Changing an antibody Fv against 3-phosphoglycerate kinase

A methionine stood out at this site, a flexible, greasy side chain on strands rich in threonines and acidic residues. It belonged to the target, 3-phosphoglycerate kinase from Pseudomonadaceae.

The target sequence: MRTFAAATLLLSCLMPAAAQAFPIDLQSQFDGVTVEAETTDMSNIATVLLRNTGNTAALCEATFVNGPERPTPRRVKLAAGESTTISQSFLRAITRVRVTLNCHAS

The starting antibody Fv: VH: QVQLVQSGAEVKKPGASVKVSCKASGYTFTVAVLHWVRQAPGQGLEWMGRILVPFGLAKYAPRLQDRVTMTRDTSTSTVYMELSSLRSEDTAVYYCARFFFKSSVYWGQGTTVTVSS VL: DVVMTQSPLSLPVTLGQPASISCKSSQSFLYSNRRNRLNWFQQRPGQSPRRLIYEISNRDSGVPDRFSGSGSGTDFTLKISRVEAEDVGVYYCMQRGSSPDTFGQGTRLEIK

Structure prediction before any mutation:
């Protein structure tokens, strides 16, 4: 009885190159409100996670820029204690996303 | 108060799969990034991946990406980690963790997964 | 992958004495606008890890001021000015600035 040794599959899995992380430069200005903001990148999406830790409702505007891609600013209103996300996808290759976040009392 | 409550201990045979749950409470579930970290007996912490909850998008450690899947169910505020093709070296305590916002870091209690013949 | 290398891996210390743990990264991860996502975690025996320090030097809420973090570039340090019995455990550095996130190997702190 002859068994062929299973050919060792040298899985030349070219593992797909892990999607490259990109930096998100966040510049924030808070006027009369207390807001925590953090960023994360995933795929071609830049996300800002926001939490209003103050007692005053906040009106926030986020402007995302990826080189020549300059989408319309995004606005959200955050009641005291409320959290939300603001996300922006991009069509062009991403080396760096710049986010300007302005929040003020409303 | 924020809590991350994980599913109970599991014993599996090599080649099987395991799916560990992590139920969140005390915060807005969809405004989160959750991480999975494991620790083999007597060993250090190993990052497995993270999931961006609002989109259900995950990024995995390259050594695990062929075998790990992270998902979420927003209706139950639960994140899942499934690891397939289990090996004895996958025996570990598995933690979910939320440490995205600077003022708050929360860990689940850990789930022991034992892979034995 | 960014490799985080801790030294020492084992750190016996006399109560009341200082302790210092080094963490070196194989490459820089400062791309995020001067934010260095370097964390320090403590794991006491039988417990889940807990964050001590975020962004190199900021203490988490409820962390005693005898803990401090410092560093820049690829070299980071956690210091305990006076070791107490409750400080026994394993300490990990972690970077979140470059995917995948990576931990150091851990430093086991024990009382002599």
């Amino acid at each position: 009885m002859r068994t062929f040794a299973a050919a060792t599959l040298l899985l030349s899995c070219l593992m797909p190159a892990a999607a490259q992380a990109f930096p998100i430069d966040l510049q924030s200005q808070f006027d009369g409100v207390t807001v925590e903001a953090e960023t994360t990148d995933m795929s071609n999406i830049a996300t800002v996670l926001l939490r209003n830790t103050g007692n005053t409702a906040a009106l926030c505007e986020a402007t995302f820029v990826n080189g020549p891609e300059r989408p319309t600013p995004r606005r959200v209103k955050l009641a005291a204690g409320e959290s939300t996300t603001i996300s922006q996808s991009f069509l062009r290759a991403i080396t760096r996303v710049r986010v300007t976040l302005n929040c003020h009392a409303s | 108060q924020v809590q991350l409550v994980q599913s109970g201990a599991e014993v599996k045979k090599p080649g099987a799969s395991v799916k560990v749950s992590c139920k969140a409470s005390g915060y807005t579930f969809t405004v989160a990034v959750l991480h999975w970290v494991r620790q083999a007996p007597g060993q250090g912490l190993e990052w497995m991946g993270r999931i961006l909850v609002p989109f259900g998008l995950a990024k995995y450690a390259p050594r695990l990406q062929d075998r790990v899947t992270m998902t979420r169910d927003t209706s139950t505020s639960t994140v899942y980690m499934e690891l397939s093709s289990l090996r004895s070296e996958d025996t570990a305590v598995y933690y979910c963790a939320r440490f995205f916002f600077k003022s708050s870091v929360y860990w689940g209690q850990g789930t022991t997964v034992t892979v034995s013949s | 992958d960014v490799v985080m290398t801790q030294s020492p891996l084992s750190l016996p210390v006399t109560l009341g004495q200082p302790a210092s743990i080094s963490c070196k990264s194989s490459q820089s991860f400062l791309y995020s606008n001067r934010r260095n996502r370097l964390n320090w975690f403590q794991q006491r025996p039988g417990q889940s890890p807990r964050r001590l320090i975020y962004e190199i030097s900021n203490r988490d809420s409820g962390v005693p001021d005898r803990f401090s973090g410092s560093g820049s570039g690829t070299d980071f340090t956690l210091k305990i000015s006076r070791v107490e019995a409750e400080d026994v455990g394993v300490y990990y550095c972690m970077q979140r600035g470059s995917s995948p996130d990576t931990f150091g190997q851990g430093t086991r702190l024990e009382i002599k």

Every structure and outcome here came from a computational prediction, and none was confirmed by experiment. Binder residues are labelled heavy or light and numbered sequentially along each chain.

At the start, heavy L52, L57 and K59 gathered around that methionine, target M42. Heavy V31 and F100 lay against target L49, while heavy F101 and S103 reached target E36.

1. The first step, heavy V31A, left the ranking about where it was. Valine had rested on target L49, S83, T84 and T85, whereas alanine reached only S83 and T84. The lost packing apparently cost little, but the change was not kept.

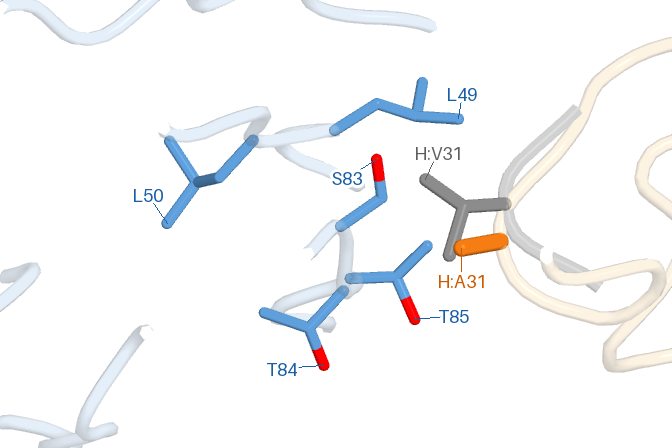
Heavy V31A is shown with the old side chain in gray, the new one in orange, and target L49, L50, S83, T84 and T85 in blue. Dashes in these pictures mark polar contacts in a single prediction; the text follows the consensus of the predictions, so the two can differ.

2. Heavy A32S and F100N together brought a large predicted gain. Heavy position 32 only grazed target L49 before and after. Heavy F100 had pressed against target E38 and L49, while the smaller asparagine just brushed E38. A polar amide may suit that acidic neighbour better than an aromatic ring, although neither change was tested alone. Heavy R98 also came near target R51, a like charge. This became the best design so far, and both changes were carried forward.

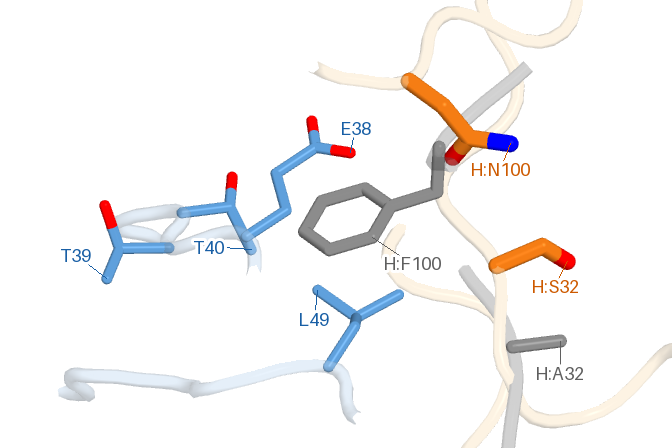
Heavy F100N and A32S appear with target E38, T39, T40 and L49.

3. Heavy P54N with L57D ranked far worse than the best design so far and was dropped. Heavy position 54 still skimmed target T85, and aspartate met target M42 as leucine had, but heavy V31 lost its packing on T85. A charge against methionine could have been costly, as could a loop loosened by losing its proline.

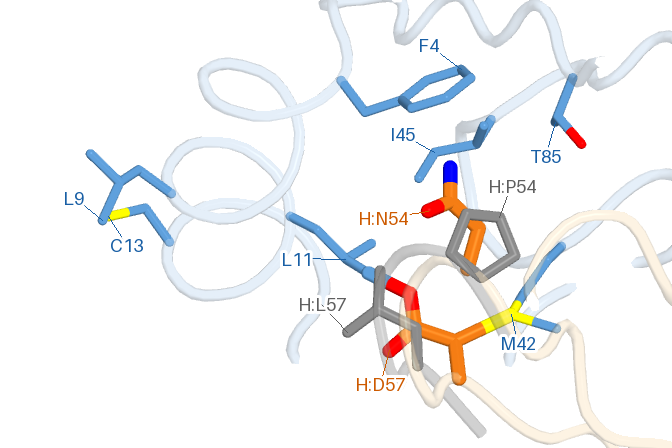
Heavy L57D and P54N are drawn with target residues including M42, I45 and T85.

4. Light S32R produced a predicted loss. In the best design so far, this serine formed hydrogen bonds with target D25 and the backbone of target I24. Arginine made only glancing contact with target P23 and D25. Its charge complemented the aspartate, but its length probably did not fit where a short hydroxyl group had.

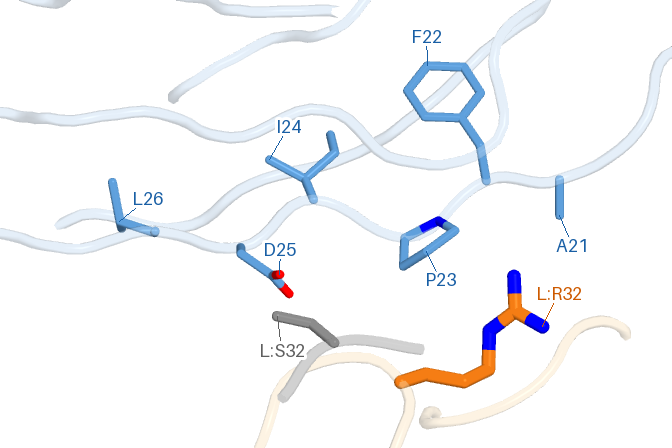
Light S32R is shown beside the target stretch from A21 to L26.

5. Heavy V33Y was predicted to be severely damaging. Valine had sat against target T40, while tyrosine lay on target E38 and L49 and formed a hydrogen bond to E38. New contacts need not make a better interface, and here the bulky ring may have disturbed a close fit.

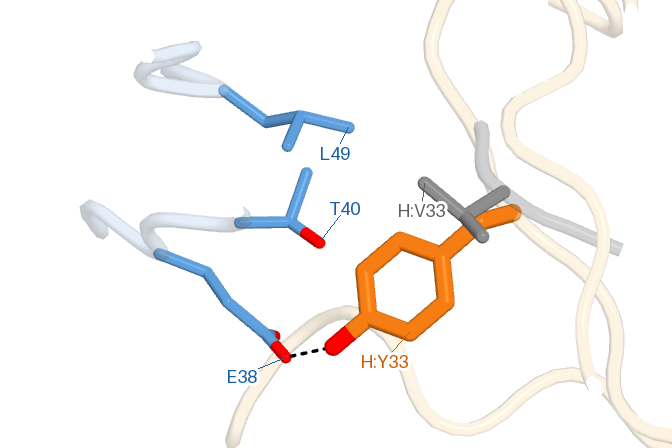
Heavy V33Y appears with target E38, T40 and L49.

6. Heavy A58M scored far below the best design so far. Both alanine and methionine scarcely reached target M42, so the contacts did not explain the loss.

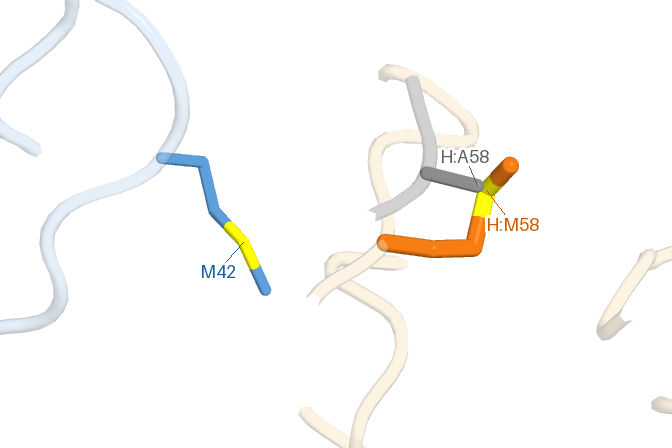
Heavy A58M is drawn with target M42.

7. With heavy V31L came a large predicted loss. Valine had nestled against target L49, S83, T84 and T85, but the leucine variant could not be placed reliably, leaving no new contacts to interpret. Since alanine had been tolerated, one possible reading is that this spot accepted a shorter side chain more readily than a longer one.

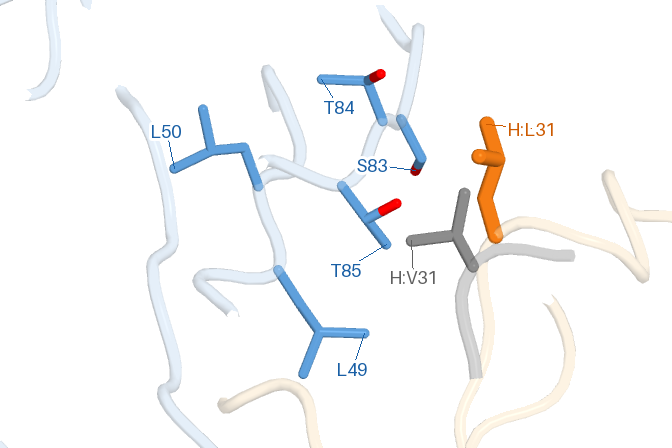
Heavy V31L is shown with target L49, L50 and S83 to T85.

8. Heavy F55L ranked better. Phenylalanine had leaned on target S87, whereas leucine settled against target I45. Trading a small polar partner for an aliphatic one plausibly gave a better hydrophobic match. The change joined heavy A32S and F100N in the best design so far.

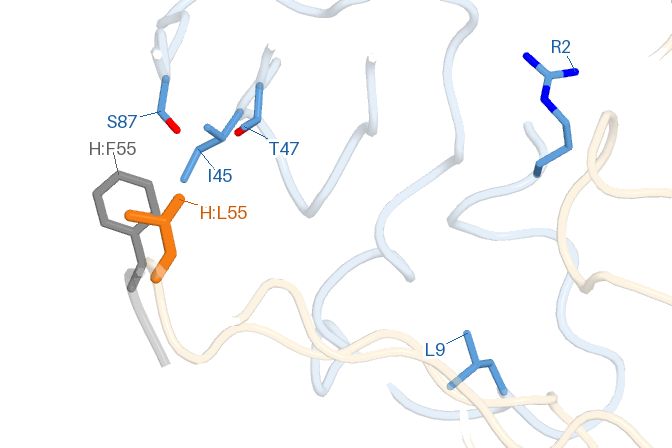
Heavy F55L appears with target residues including I45, T47 and S87.

9. Heavy S103K was predicted to be tolerated, with no clear gain, and was not adopted. Serine had made hydrogen bonds to target E36 and R51, while lysine found no lasting partner. Those bonds seemed dispensable when nothing else was changed.

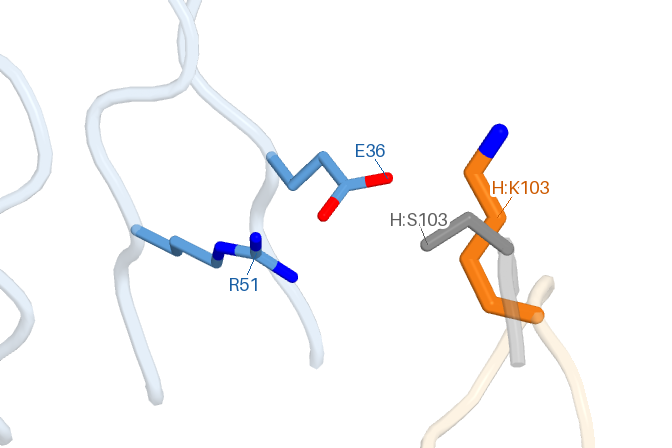
Heavy S103K is drawn with target E36 and R51.

10. Combining heavy V31A and S103K gave a predicted loss. Alanine again gave up target L49 and T85, and lysine replaced the hydrogen bonds to target E36 and R51 with a faint touch on E36. A new hydrogen bond from heavy R50 to target T40 did not make up the difference. Each change had been tolerated alone, though V31A on the starting design, so perhaps the interface could spare either set of contacts but not both.

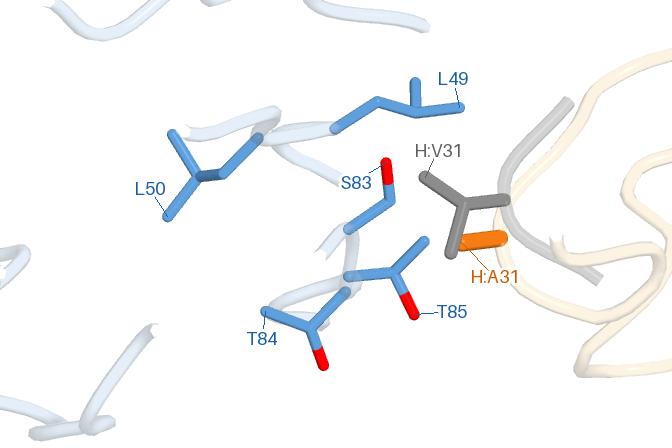
Heavy V31A is shown beside target L49, L50 and S83 to T85.

11. Heavy K102A scored about level with the best design so far. Lysine had only brushed target E36 and E38, and alanine still brushed E38, while light E55 came close to that same acidic residue. The positive charge apparently added little, but with no gain from removing it, lysine stayed.

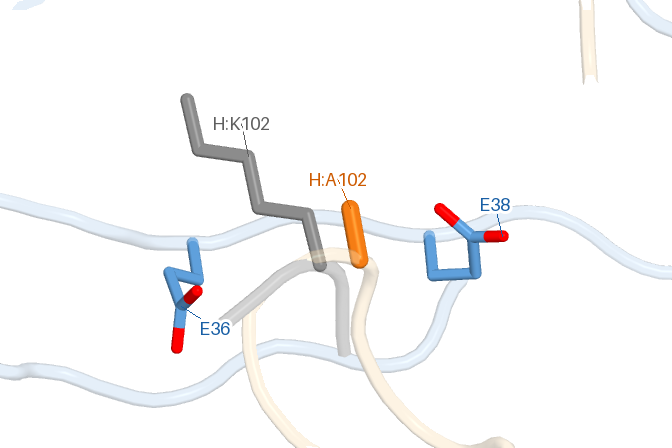
Heavy K102A appears with target E36 and E38.

12. Light R34G made no real difference to the ranking and was set aside. Neither arginine nor glycine held a consistent contact with the target, which probably explained the indifference.

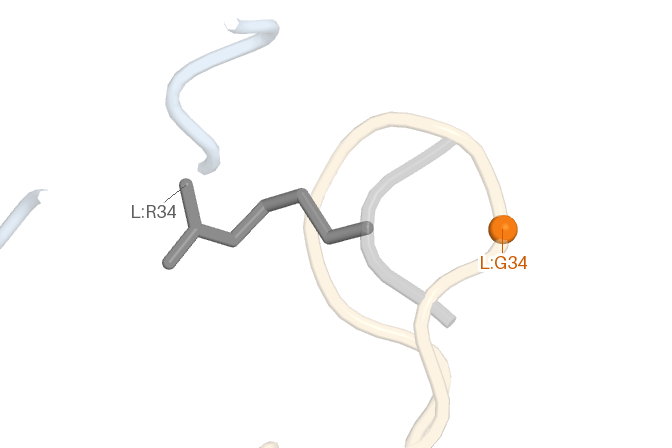
Light R34G is shown with the old binder laid onto the new pose and no target residue near enough to draw.

13. Heavy V31A paired with K102A ranked about the same as the best design so far. Heavy A31 kept only target S83 and T84, heavy position 102 stayed at the fringe of target E36 and E38, and heavy V33 lost its packing on target T40. Unlike in step 10, the second change removed no hydrogen bonds, which may be why this pair was tolerated. Neither change was kept.

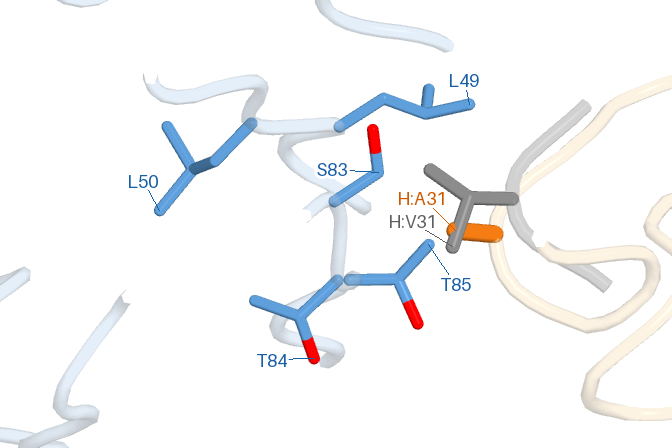
Heavy V31A is drawn with target L49, L50, S83, T84 and T85.

14. Heavy F101L was predicted to be damaging. The ring had spread across target E36, L49, L50 and R51, whereas leucine showed only a backbone hydrogen bond to target E38. The same substitution had been advantageous at heavy position 55, but this surface seemed to need the broad, flat face of phenylalanine.

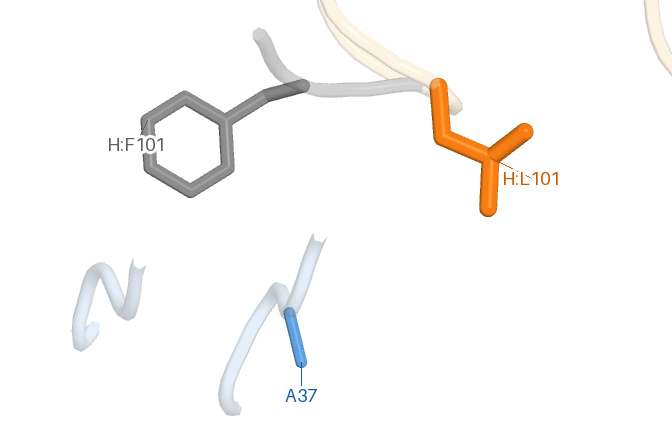
Heavy F101L appears with target A37, with the old binder laid onto the new pose.

15. Light N33Y yielded neither a predicted gain nor a loss. Asparagine had rested against target D25, and tyrosine exchanged that packing for a backbone hydrogen bond to the same residue. The trade appeared even, and asparagine remained.

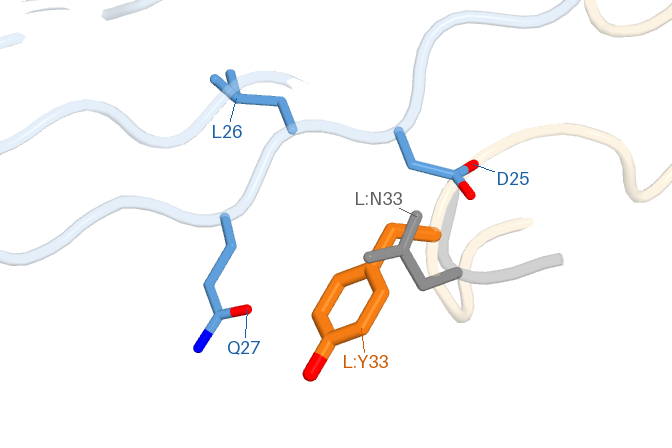
Light N33Y is shown with target D25, L26 and Q27.

The best design overall came from step 8. It carried heavy A32S, F55L and F100N, ranked far better than the start, and had a confidently predicted interface.

Its sequence: VH: QVQLVQSGAEVKKPGASVKVSCKASGYTFTVSVLHWVRQAPGQGLEWMGRILVPLGLAKYAPRLQDRVTMTRDTSTSTVYMELSSLRSEDTAVYYCARFNFKSSVYWGQGTTVTVSS VL: DVVMTQSPLSLPVTLGQPASISCKSSQSFLYSNRRNRLNWFQQRPGQSPRRLIYEISNRDSGVPDRFSGSGSGTDFTLKISRVEAEDVGVYYCMQRGSSPDTFGQGTRLEIK

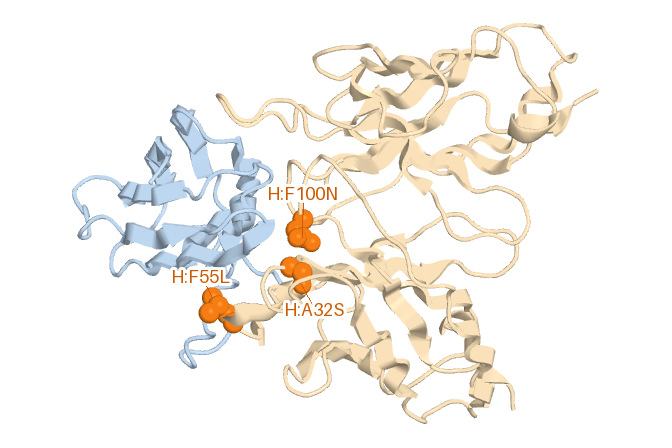
The whole final complex is shown with the target in pale blue, the binder in pale orange, and the side chains that differ from the start as orange spheres.

So what did this target want from a binder? The predictions favored a mainly heavy-chain interface with closely fitted aliphatic side chains. Heavy V31 and V33 covered target L49 and nearby threonines, heavy L52 and L57 met target M42, and leucine at heavy position 55 reached target I45. They also favored an aromatic ring at heavy position 101, and the small polar pair of heavy S32 and N100, whose asparagine lay against target L49 in the final model.

Polar contacts completed that model. Heavy R50 and light R96 formed salt bridges with target D41 and E38 respectively, though neither was tested by a change. Serine was preferred to arginine at light position 32, where it ended up bonded to target R96.

The predictions argued against extra bulk at heavy positions 31, 33 and 58, against combining heavy P54N with an aspartate beside target M42, and against shortening heavy V31 while also giving up the hydrogen bonds of heavy S103.